A lysine flanked in sequence by a tryptophan and a tyrosine is the most distinctive residue of this site on a HicA family toxin, from a type II toxin-antitoxin system. It sits on a strand that follows a helix bearing acidic side chains.

Target: MKVKKVKSVKDLLEANGWKYSRTKGDHAIYRKEGAPRSIPIPGKDNDEVAIGTLMSILRQAGLKESDFDKI

The binder is a nanobody of 114 residues, with binding loops CDR1, CDR2 and CDR3.

Starting design: QVQLVETGGGLVQPGGSLRLSCTASGFLSHYYNATWYRQAPGKQRELVAVIRTSDGRTNYTDSVRGRFTISRDNTKNMVYLQMNSLKPEDTAVYYCNVSVSASWGQGTQVTVSS

This is the structural model for those sequences.
Amino acid sequence: MKVKKVKSVKDLLEANGWKYSRTKGDHAIYRKEGAPRSIPIPGKDNDEVAIGTLMSILRQAGLKESDFDKI
Amino acid sequence: QVQLVETGGGLVQPGGSLRLSCTASGFLSHYYNATWYRQAPGKQRELVAVIRTSDGRTNYTDSVRGRFTISRDNTKNMVYLQMNSLKPEDTAVYYCNVSVSASWGQGTQVTVSS
């Protein structure tokens, strides 16, 4: 799995209908109408995302690593 | 503080075209992504298109790919949605947004009716 920056993860979510809703602490909270839960993204745009965190975000969003290739 | 104003909606026949415009005031950064969403009566608001302003890359929901084009004019702080080959299924209120805004504009109604 390739290393991704926080900004790239936000871009992926936005390309798939997720919308920034608010900031809670150091987490950006993303929501999508129809999704039962929000997705918190920790860190600043230039931070690298830990692989476990990236896998969790992708699972919550219903996305795969290959979806980065579509944006 | 970001205010979003959508314009350009209207009534068109199937196969017709419309160009929607979005003004985002109160925000001058050029690093935001811009997005069009739509909401049909009784349905949830859904993504239509996104443009990443840093490099201009675009993505579209499958139902509009090849028919709609999102674009941006940085000199005017304008975001556009060119809608071609319109279908009745495209009937909705269209909303723009930007990556740093949690609020919504009033939207612009698009009606495609035979």
């Amino acid at each position: 799995m390739k290393v991704k920056k926080v900004k790239s993860v936000k871009d992926l979510l936005e390309a798939n209908g997720w919308k920034y809703s608010r900031t809670k602490g150091d987490h950006a909270i993303y929501r999508k109408e129809g999704a039962p839960r929000s997705i918190p993204i920790p860190g600043k745009d230039n931070d690298e995302v830990a692989i476990g965190t990236l896998m969790s975000i992708l699972r919550q969003a219903g996305l795969k690593e290959s979806d980065f290739d579509k944006i | 503080q970001v205010q979003l104003v959508e314009t350009g909606g209207g009534l068109v026949q199937p196969g017709g075209s419309l160009r929607l415009s979005c003004t985002a005031s109160g925000f001058l950064s050029h690093y935001y992504n811009a997005t069009w969403y739509r909401q049909a009566p009784g349905k949830q608001r859904e993504l239509v298109a996104v443009i990443r302003t840093s490099d201009g890359r675009t993505n579209y929901t499958d139902s509009v790919r090849g028919r709609f084009t999102i674009s941006r004019d940085n000199t005017k702080n304008m975001v556009y949605l060119q809608m071609n080959s319109l279908k009745p299924e495209d009937t909705a209120v269209y909303y723009c947004n930007v990556s740093v805004s949690a609020s919504w504009g009033q939207g612009t109604q698009v009606t495609v009716s035979s």

All structures and binding outcomes here come from computation, not experiment. Each step alters the parent, meaning the best design so far. Residues are numbered sequentially along each chain, not by an antibody scheme.

## Step 1: Positions 52 and 101

Is R52H/S101E a good idea or a bad idea for binding?

Result: A bad idea; predicted binding drops. The binder loses a positive charge at Arg52 in CDR2 and gains a negative one at Ser101 in CDR3. Neither the start nor the variant is placed reliably on the target, so contacts cannot explain the loss.

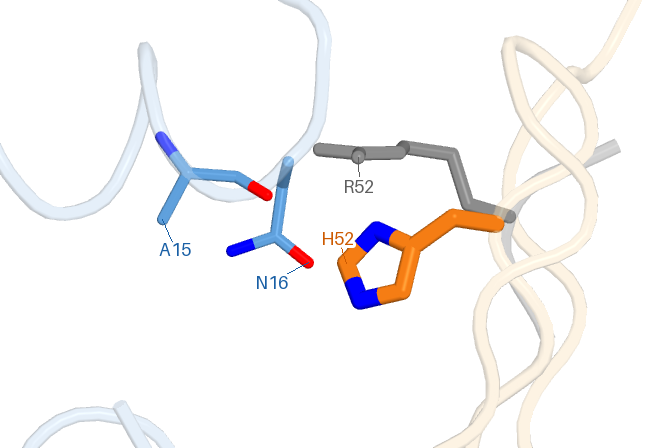
R52H near target Ala15 and Asn16, with the parent overlaid on the variant's pose (old side chain gray, new one orange, target residues blue). Throughout, dashed lines are the polar contacts of just the one model drawn; only those that persist from model to model count as bonds in the text.

## Step 2: Position 101

Does S101T strengthen or weaken the complex?

Result: It weakens the modelled complex. Threonine keeps the hydroxyl of binder Ser101 and adds a methyl branch. With the docking still uncertain, the cause is unknown.

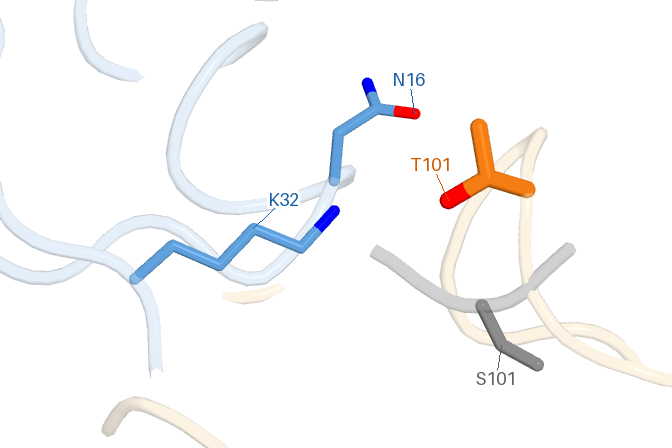
S101T near target Asn16 and Lys32, with the parent overlaid on the variant's pose.

## Step 3: Position 33

Is binding stronger or weaker with N33L?

Result: Weaker, by prediction. Leucine replaces the polar amide of Asn33 in CDR1 with a hydrocarbon of similar size, but no dependable structure shows what either touches.

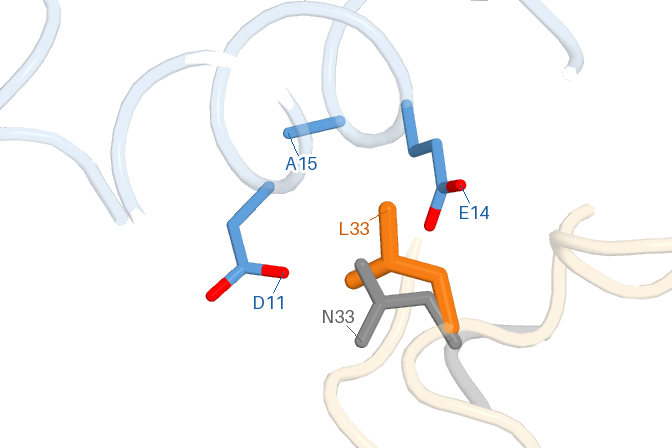
N33L near target Asp11, Glu14 and Ala15, with the parent overlaid on the variant's pose.

## Step 4: Positions 33 and 59

Would N33S/N59D tighten or loosen the grip on the target?

Result: It is expected to loosen it. Binder position 33 shortens, and position 59 in CDR2 turns acidic. The placement remains unresolved, and neither replacement can be blamed alone.

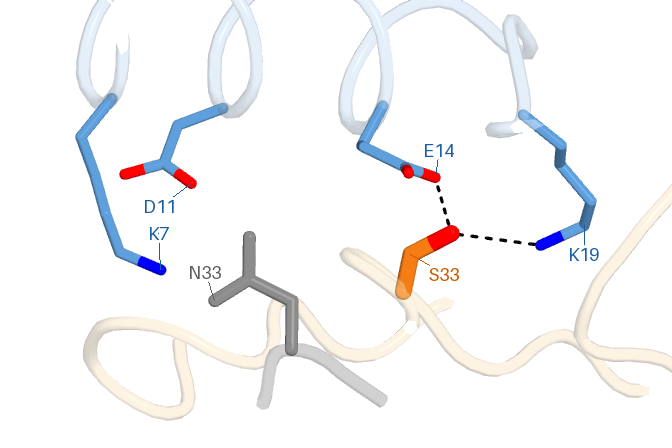
N33S with target Lys7, Asp11, Glu14 and Lys19.

## Step 5: Position 99

For binding, is S99E an upgrade or a downgrade?

Result: A predicted downgrade. A small CDR3 hydroxyl gives way to a longer, charged side chain, again with no trustworthy contacts to interpret. The starting design is still the parent.

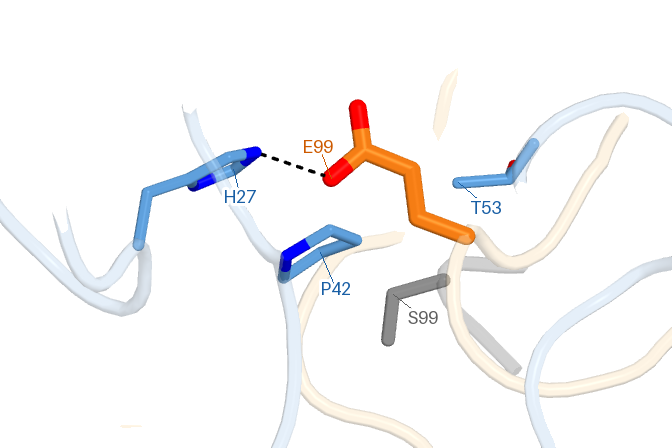
S99E near target His27, Pro42 and Thr53, with the parent overlaid on the variant's pose.

## Step 6: Positions 52 and 100

Is R52I/V100R a good or a bad idea for binding?

Result: A good idea; computed affinity rises. The binder now takes a well-defined position. Its Ile52 rests against Asp11 on the target helix, while Arg100 in CDR3 forms a salt bridge with target Asp45, though close to the like charge of target Lys10. The packing, the charge pairing or both could be responsible. Both replacements carry forward.

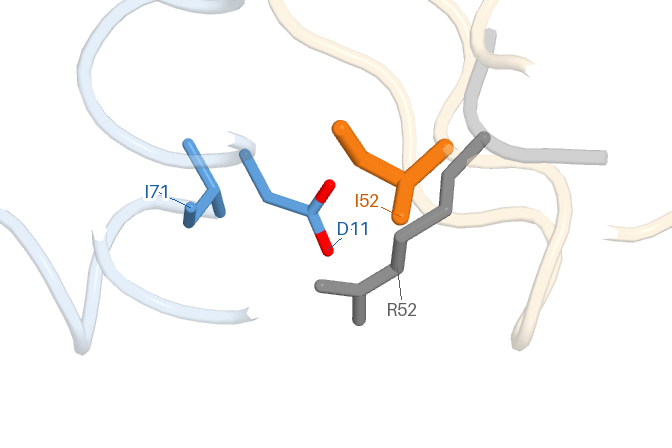
R52I with target Asp11 and Ile71.

## Step 7: Position 101

Does S101N strengthen or weaken the complex?

Result: It strengthens the predicted complex. Binder residue 101 hydrogen-bonds to target Lys19 through its backbone both before and after, and the backbone bond from binder Arg45 to target Glu33 disappears. These contacts do not explain the gain. S101N joins the parent.

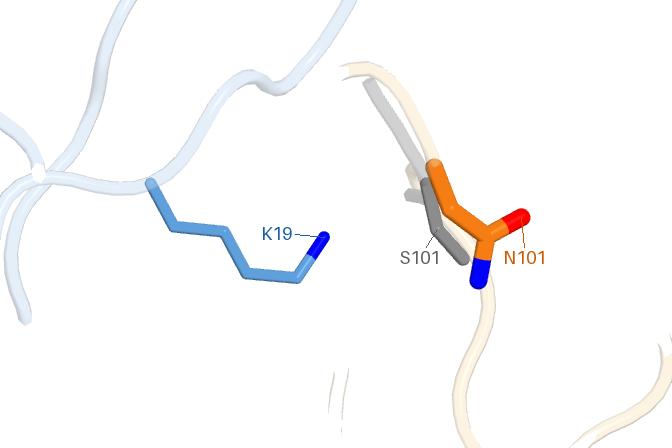
S101N with target Lys19.

## Step 8: Positions 52 and 97

Which word fits binding after I52F/N97S, stronger or weaker?

Result: Much stronger, as modelled. Where binder Ile52 touches only target Asp11, Phe52 also reaches Ala15 and Ile71, plausibly because its broad ring covers more nonpolar surface. At the base of CDR3, Asn97 merely leans on target Lys19, whereas Ser97 hydrogen-bonds to it.

The binder's framework responds too: Tyr37 meets target Gly17 and bonds to its backbone, and Arg45 regains its bond to Glu33. Binder Asn59 loses a bond to the backbone of target Ala15, and Arg100 leaves both Asp45 and Lys10. The credit cannot be divided between the replacements, and both are kept.

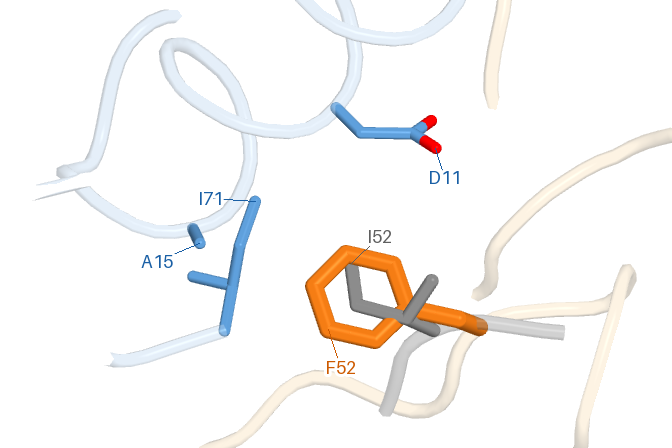
I52F with target Asp11, Ala15 and Ile71.

## Step 9: Positions 57 and 99

Would R57D/S99N tighten or loosen the grip?

Result: It loosens the predicted grip greatly. In the parent, Arg57 in CDR2 hydrogen-bonds to the backbone of target Ile71, and Ser99 to target Glu14. Aspartate lacks arginine's reach and donor groups, and asparagine may fit poorly where serine sits. Either could matter, but the variant has no reliable placement to confirm it. The parent stays.

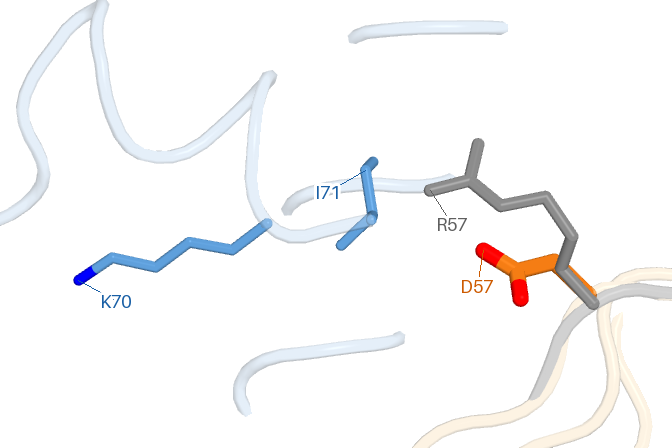
R57D near target Lys70 and Ile71, with the variant overlaid on the parent's pose.

## Step 10: Positions 33 and 102

Is N33E/A102V an upgrade or a downgrade?

Result: A large downgrade in computed binding. The parent's Asn33 hydrogen-bonds to target Asp11 and Glu14, and Ala102 in CDR3 lies against target Tyr20 and Ser21. Glutamate may be repelled by those acids, and valine may crowd the strand. The variant no longer docks convincingly and is dropped.

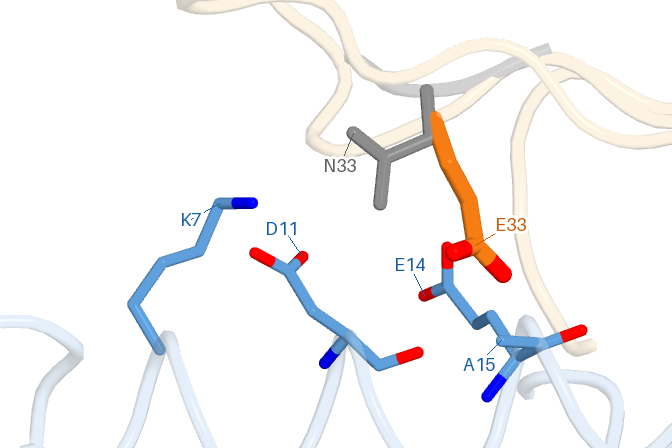
N33E near target Lys7, Asp11, Glu14 and Ala15, with the variant overlaid on the parent's pose.

## Step 11: Positions 100 and 101

Is R100Y/N101Y a good idea or a bad one?

Result: Neither, really; predicted binding holds steady. Binder Arg100 only grazes target Tyr20, whereas Tyr100 lies against target Lys10 and hydrogen-bonds to Asp45. Binder Tyr101 keeps the backbone bond to Lys19. The new contacts bring no evident net benefit, so the parent is unchanged.

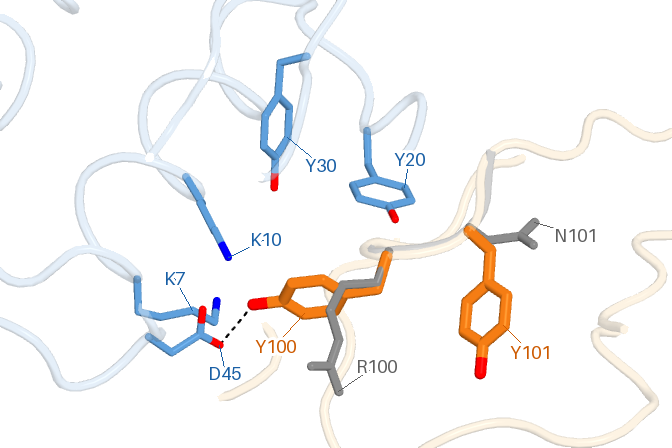
R100Y/N101Y with target Lys7, Lys10, Tyr20, Tyr30 and Asp45.

## Step 12: Positions 52 and 99

Does F52Y/S99T strengthen or weaken the complex?

Result: It sharply weakens the modelled complex. Binder Tyr52 still touches target Asp11 and Ile71 and adds a bond to the Asp11 backbone, but loses Ala15. Binder Thr99 keeps the bond to target Glu14 and also presses against it. Elsewhere, binder Ser103 loses its backbone bond to Lys19, and Arg100 nears the positive Lys10. The added hydroxyl or methyl may disturb a close fit. Neither is kept.

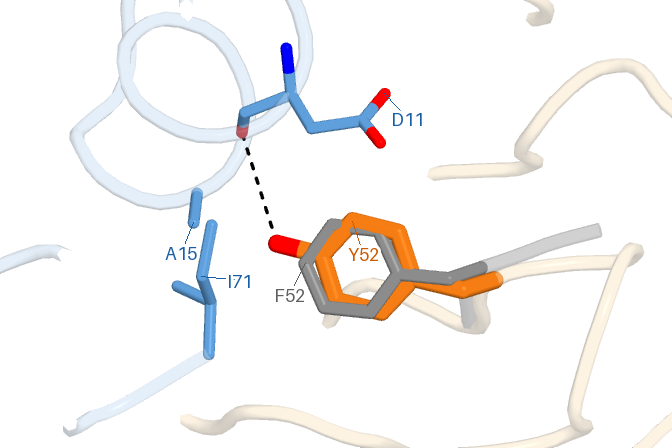
F52Y with target Asp11, Ala15 and Ile71.

## Step 13: Positions 33 and 97

Is binding stronger or weaker with N33G/S97K?

Result: Far weaker, by prediction. Glycine removes the binder amide that bonds to target Asp11 and Glu14. Lysine puts a long, positive side chain where Ser97 bonds to the equally positive target Lys19. Either could do harm, and no credible pose emerges to tell them apart. The parent stands.

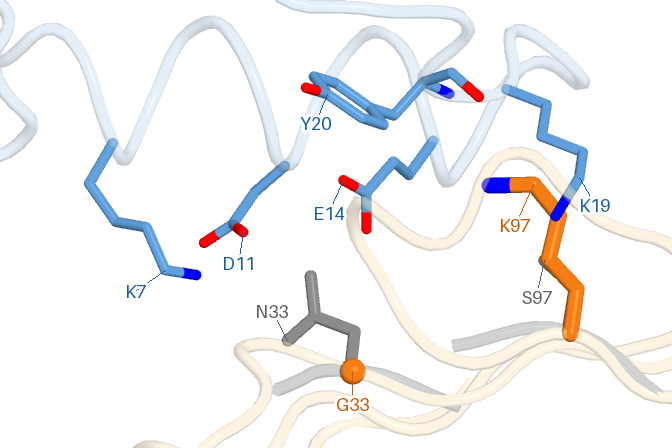
N33G/S97K near target Lys7, Asp11, Glu14, Lys19 and Tyr20, with the variant overlaid on the parent's pose.

## Step 14: Position 33

Would N33S alone tighten or loosen the grip?

Result: It is expected to loosen it considerably. Binder Ser33 keeps the bond to target Glu14 but not to Asp11, probably because it is too short to span them. Other contacts go too: binder Phe52 with Ile71, Ser99 with Glu14, and Ser103 with Lys19. This suggests that Asn33, which is retained, helps seat the wider interface.

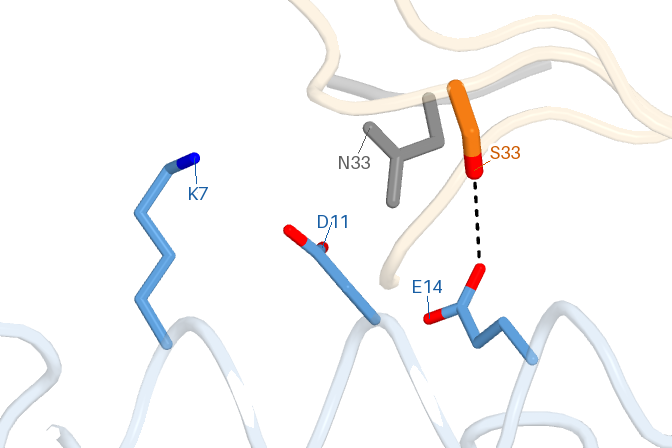
N33S with target Lys7, Asp11 and Glu14.

## Step 15: Position 33

Is N33G alone an upgrade or a downgrade?

Result: A steep predicted downgrade. Glycine has no side chain to offer target Asp11 and Glu14, and the binder's placement becomes uncertain. N33G thus suffices for a loss like that in step 13, which leaves the effect of S97K unknown. Asn33 stays.

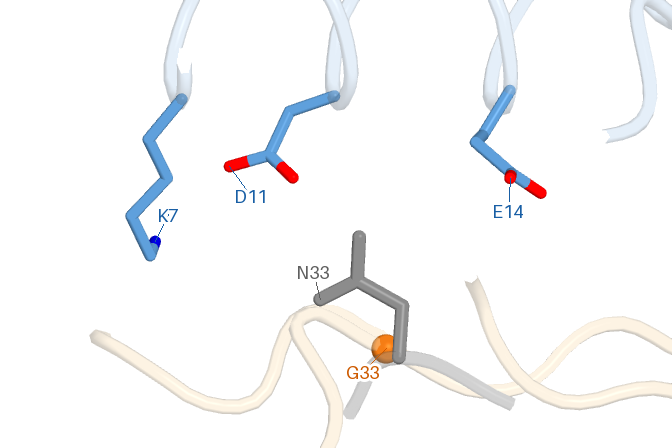
N33G with target Lys7, Asp11 and Glu14.

## Step 16: Position 101

Is N101S a good or a bad idea for binding?

Result: Neither; computed binding is about the same. The backbone bond to target Lys19 persists. Binder Arg100 regains its salt bridge with Asp45 while Ser99 loses its bond to Glu14, changes that may offset each other. Asparagine's advantage in step 7 apparently depends on the surrounding sequence. The parent keeps Asn101.

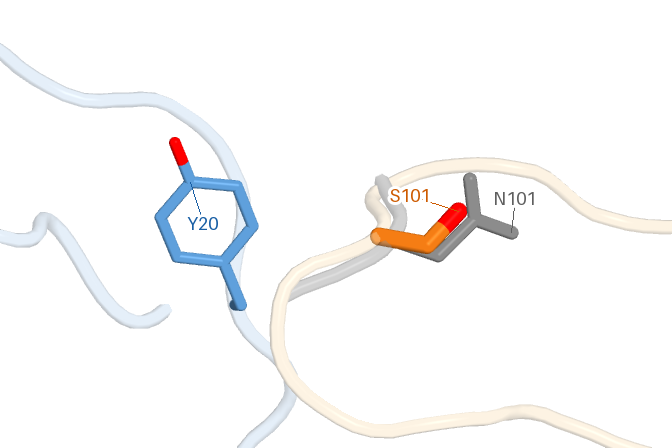
N101S with target Tyr20.

## Step 17: Positions 57 and 102

Does R57V/A102P strengthen or weaken the complex?

Result: It weakens the predicted complex severely. Binder Val57 touches target Ile71 without arginine's hydrogen bond, and Pro102 still lies against Tyr20 and Ser21. The binder shifts, breaking bonds from its Asn33 to Asp11, Tyr37 to Gly17, and Ser99 to Glu14. The lost arginine bond or proline's rigid backbone could be the cause. Neither replacement carries forward.

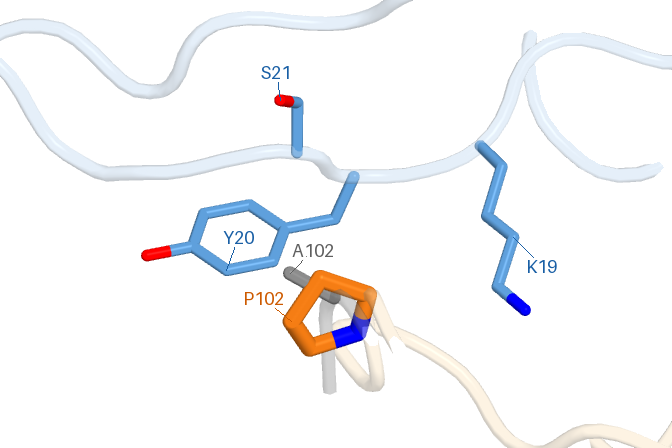
A102P with target Lys19, Tyr20 and Ser21.

## What this target wants

The best design is the one from step 8. It carries R52F/N97S/V100R/S101N relative to the start and is predicted to bind far better.

Final design: QVQLVETGGGLVQPGGSLRLSCTASGFLSHYYNATWYRQAPGKQRELVAVIFTSDGRTNYTDSVRGRFTISRDNTKNMVYLQMNSLKPEDTAVYYCSVSRNASWGQGTQVTVSS

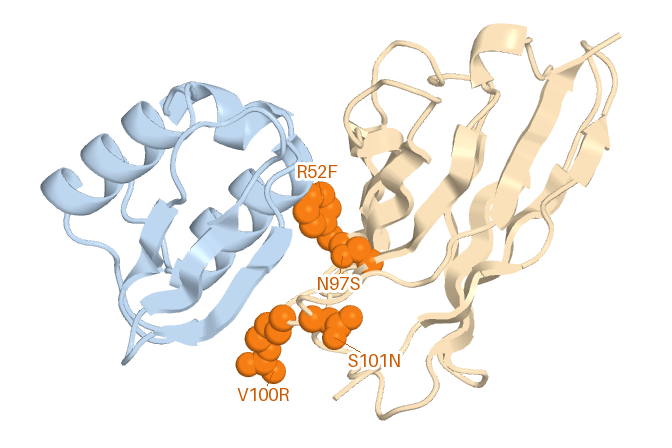
The final complex, with the target pale blue, the binder pale orange and side chains that differ from the start as orange spheres.

Along the target helix, the predictions favor neutral hydrogen-bonding side chains facing the acids: binder Asn33 for Asp11 and Glu14, and Ser99 for Glu14. Nearby, they favor a nonpolar ring, Phe52, over target Asp11, Ala15 and Ile71, and a long donor, Arg57, reaching the Ile71 backbone.

Along the target strand, they favor small binder residues, with Ser97 bonding to Lys19 and Ala102 against Tyr20 and Ser21. Binder Trp104 and the backbone at 101 and 103 also hold Lys19. Binder Tyr37, Leu47 and Val50 cover target Ala15 to Gly17, and Gln44 and Arg45 meet Glu33, though no step varies these. Binder positions 100 and 101 tolerate some variety in the final design.

The predictions most clearly disfavor replacing Asn33, whether with something smaller or more hydrophobic. On the less certain evidence of paired replacements, they also disfavor acids at 33 or 57, valine at 57, lysine at 97, tyrosine at 52, and extra bulk at 99 or 102.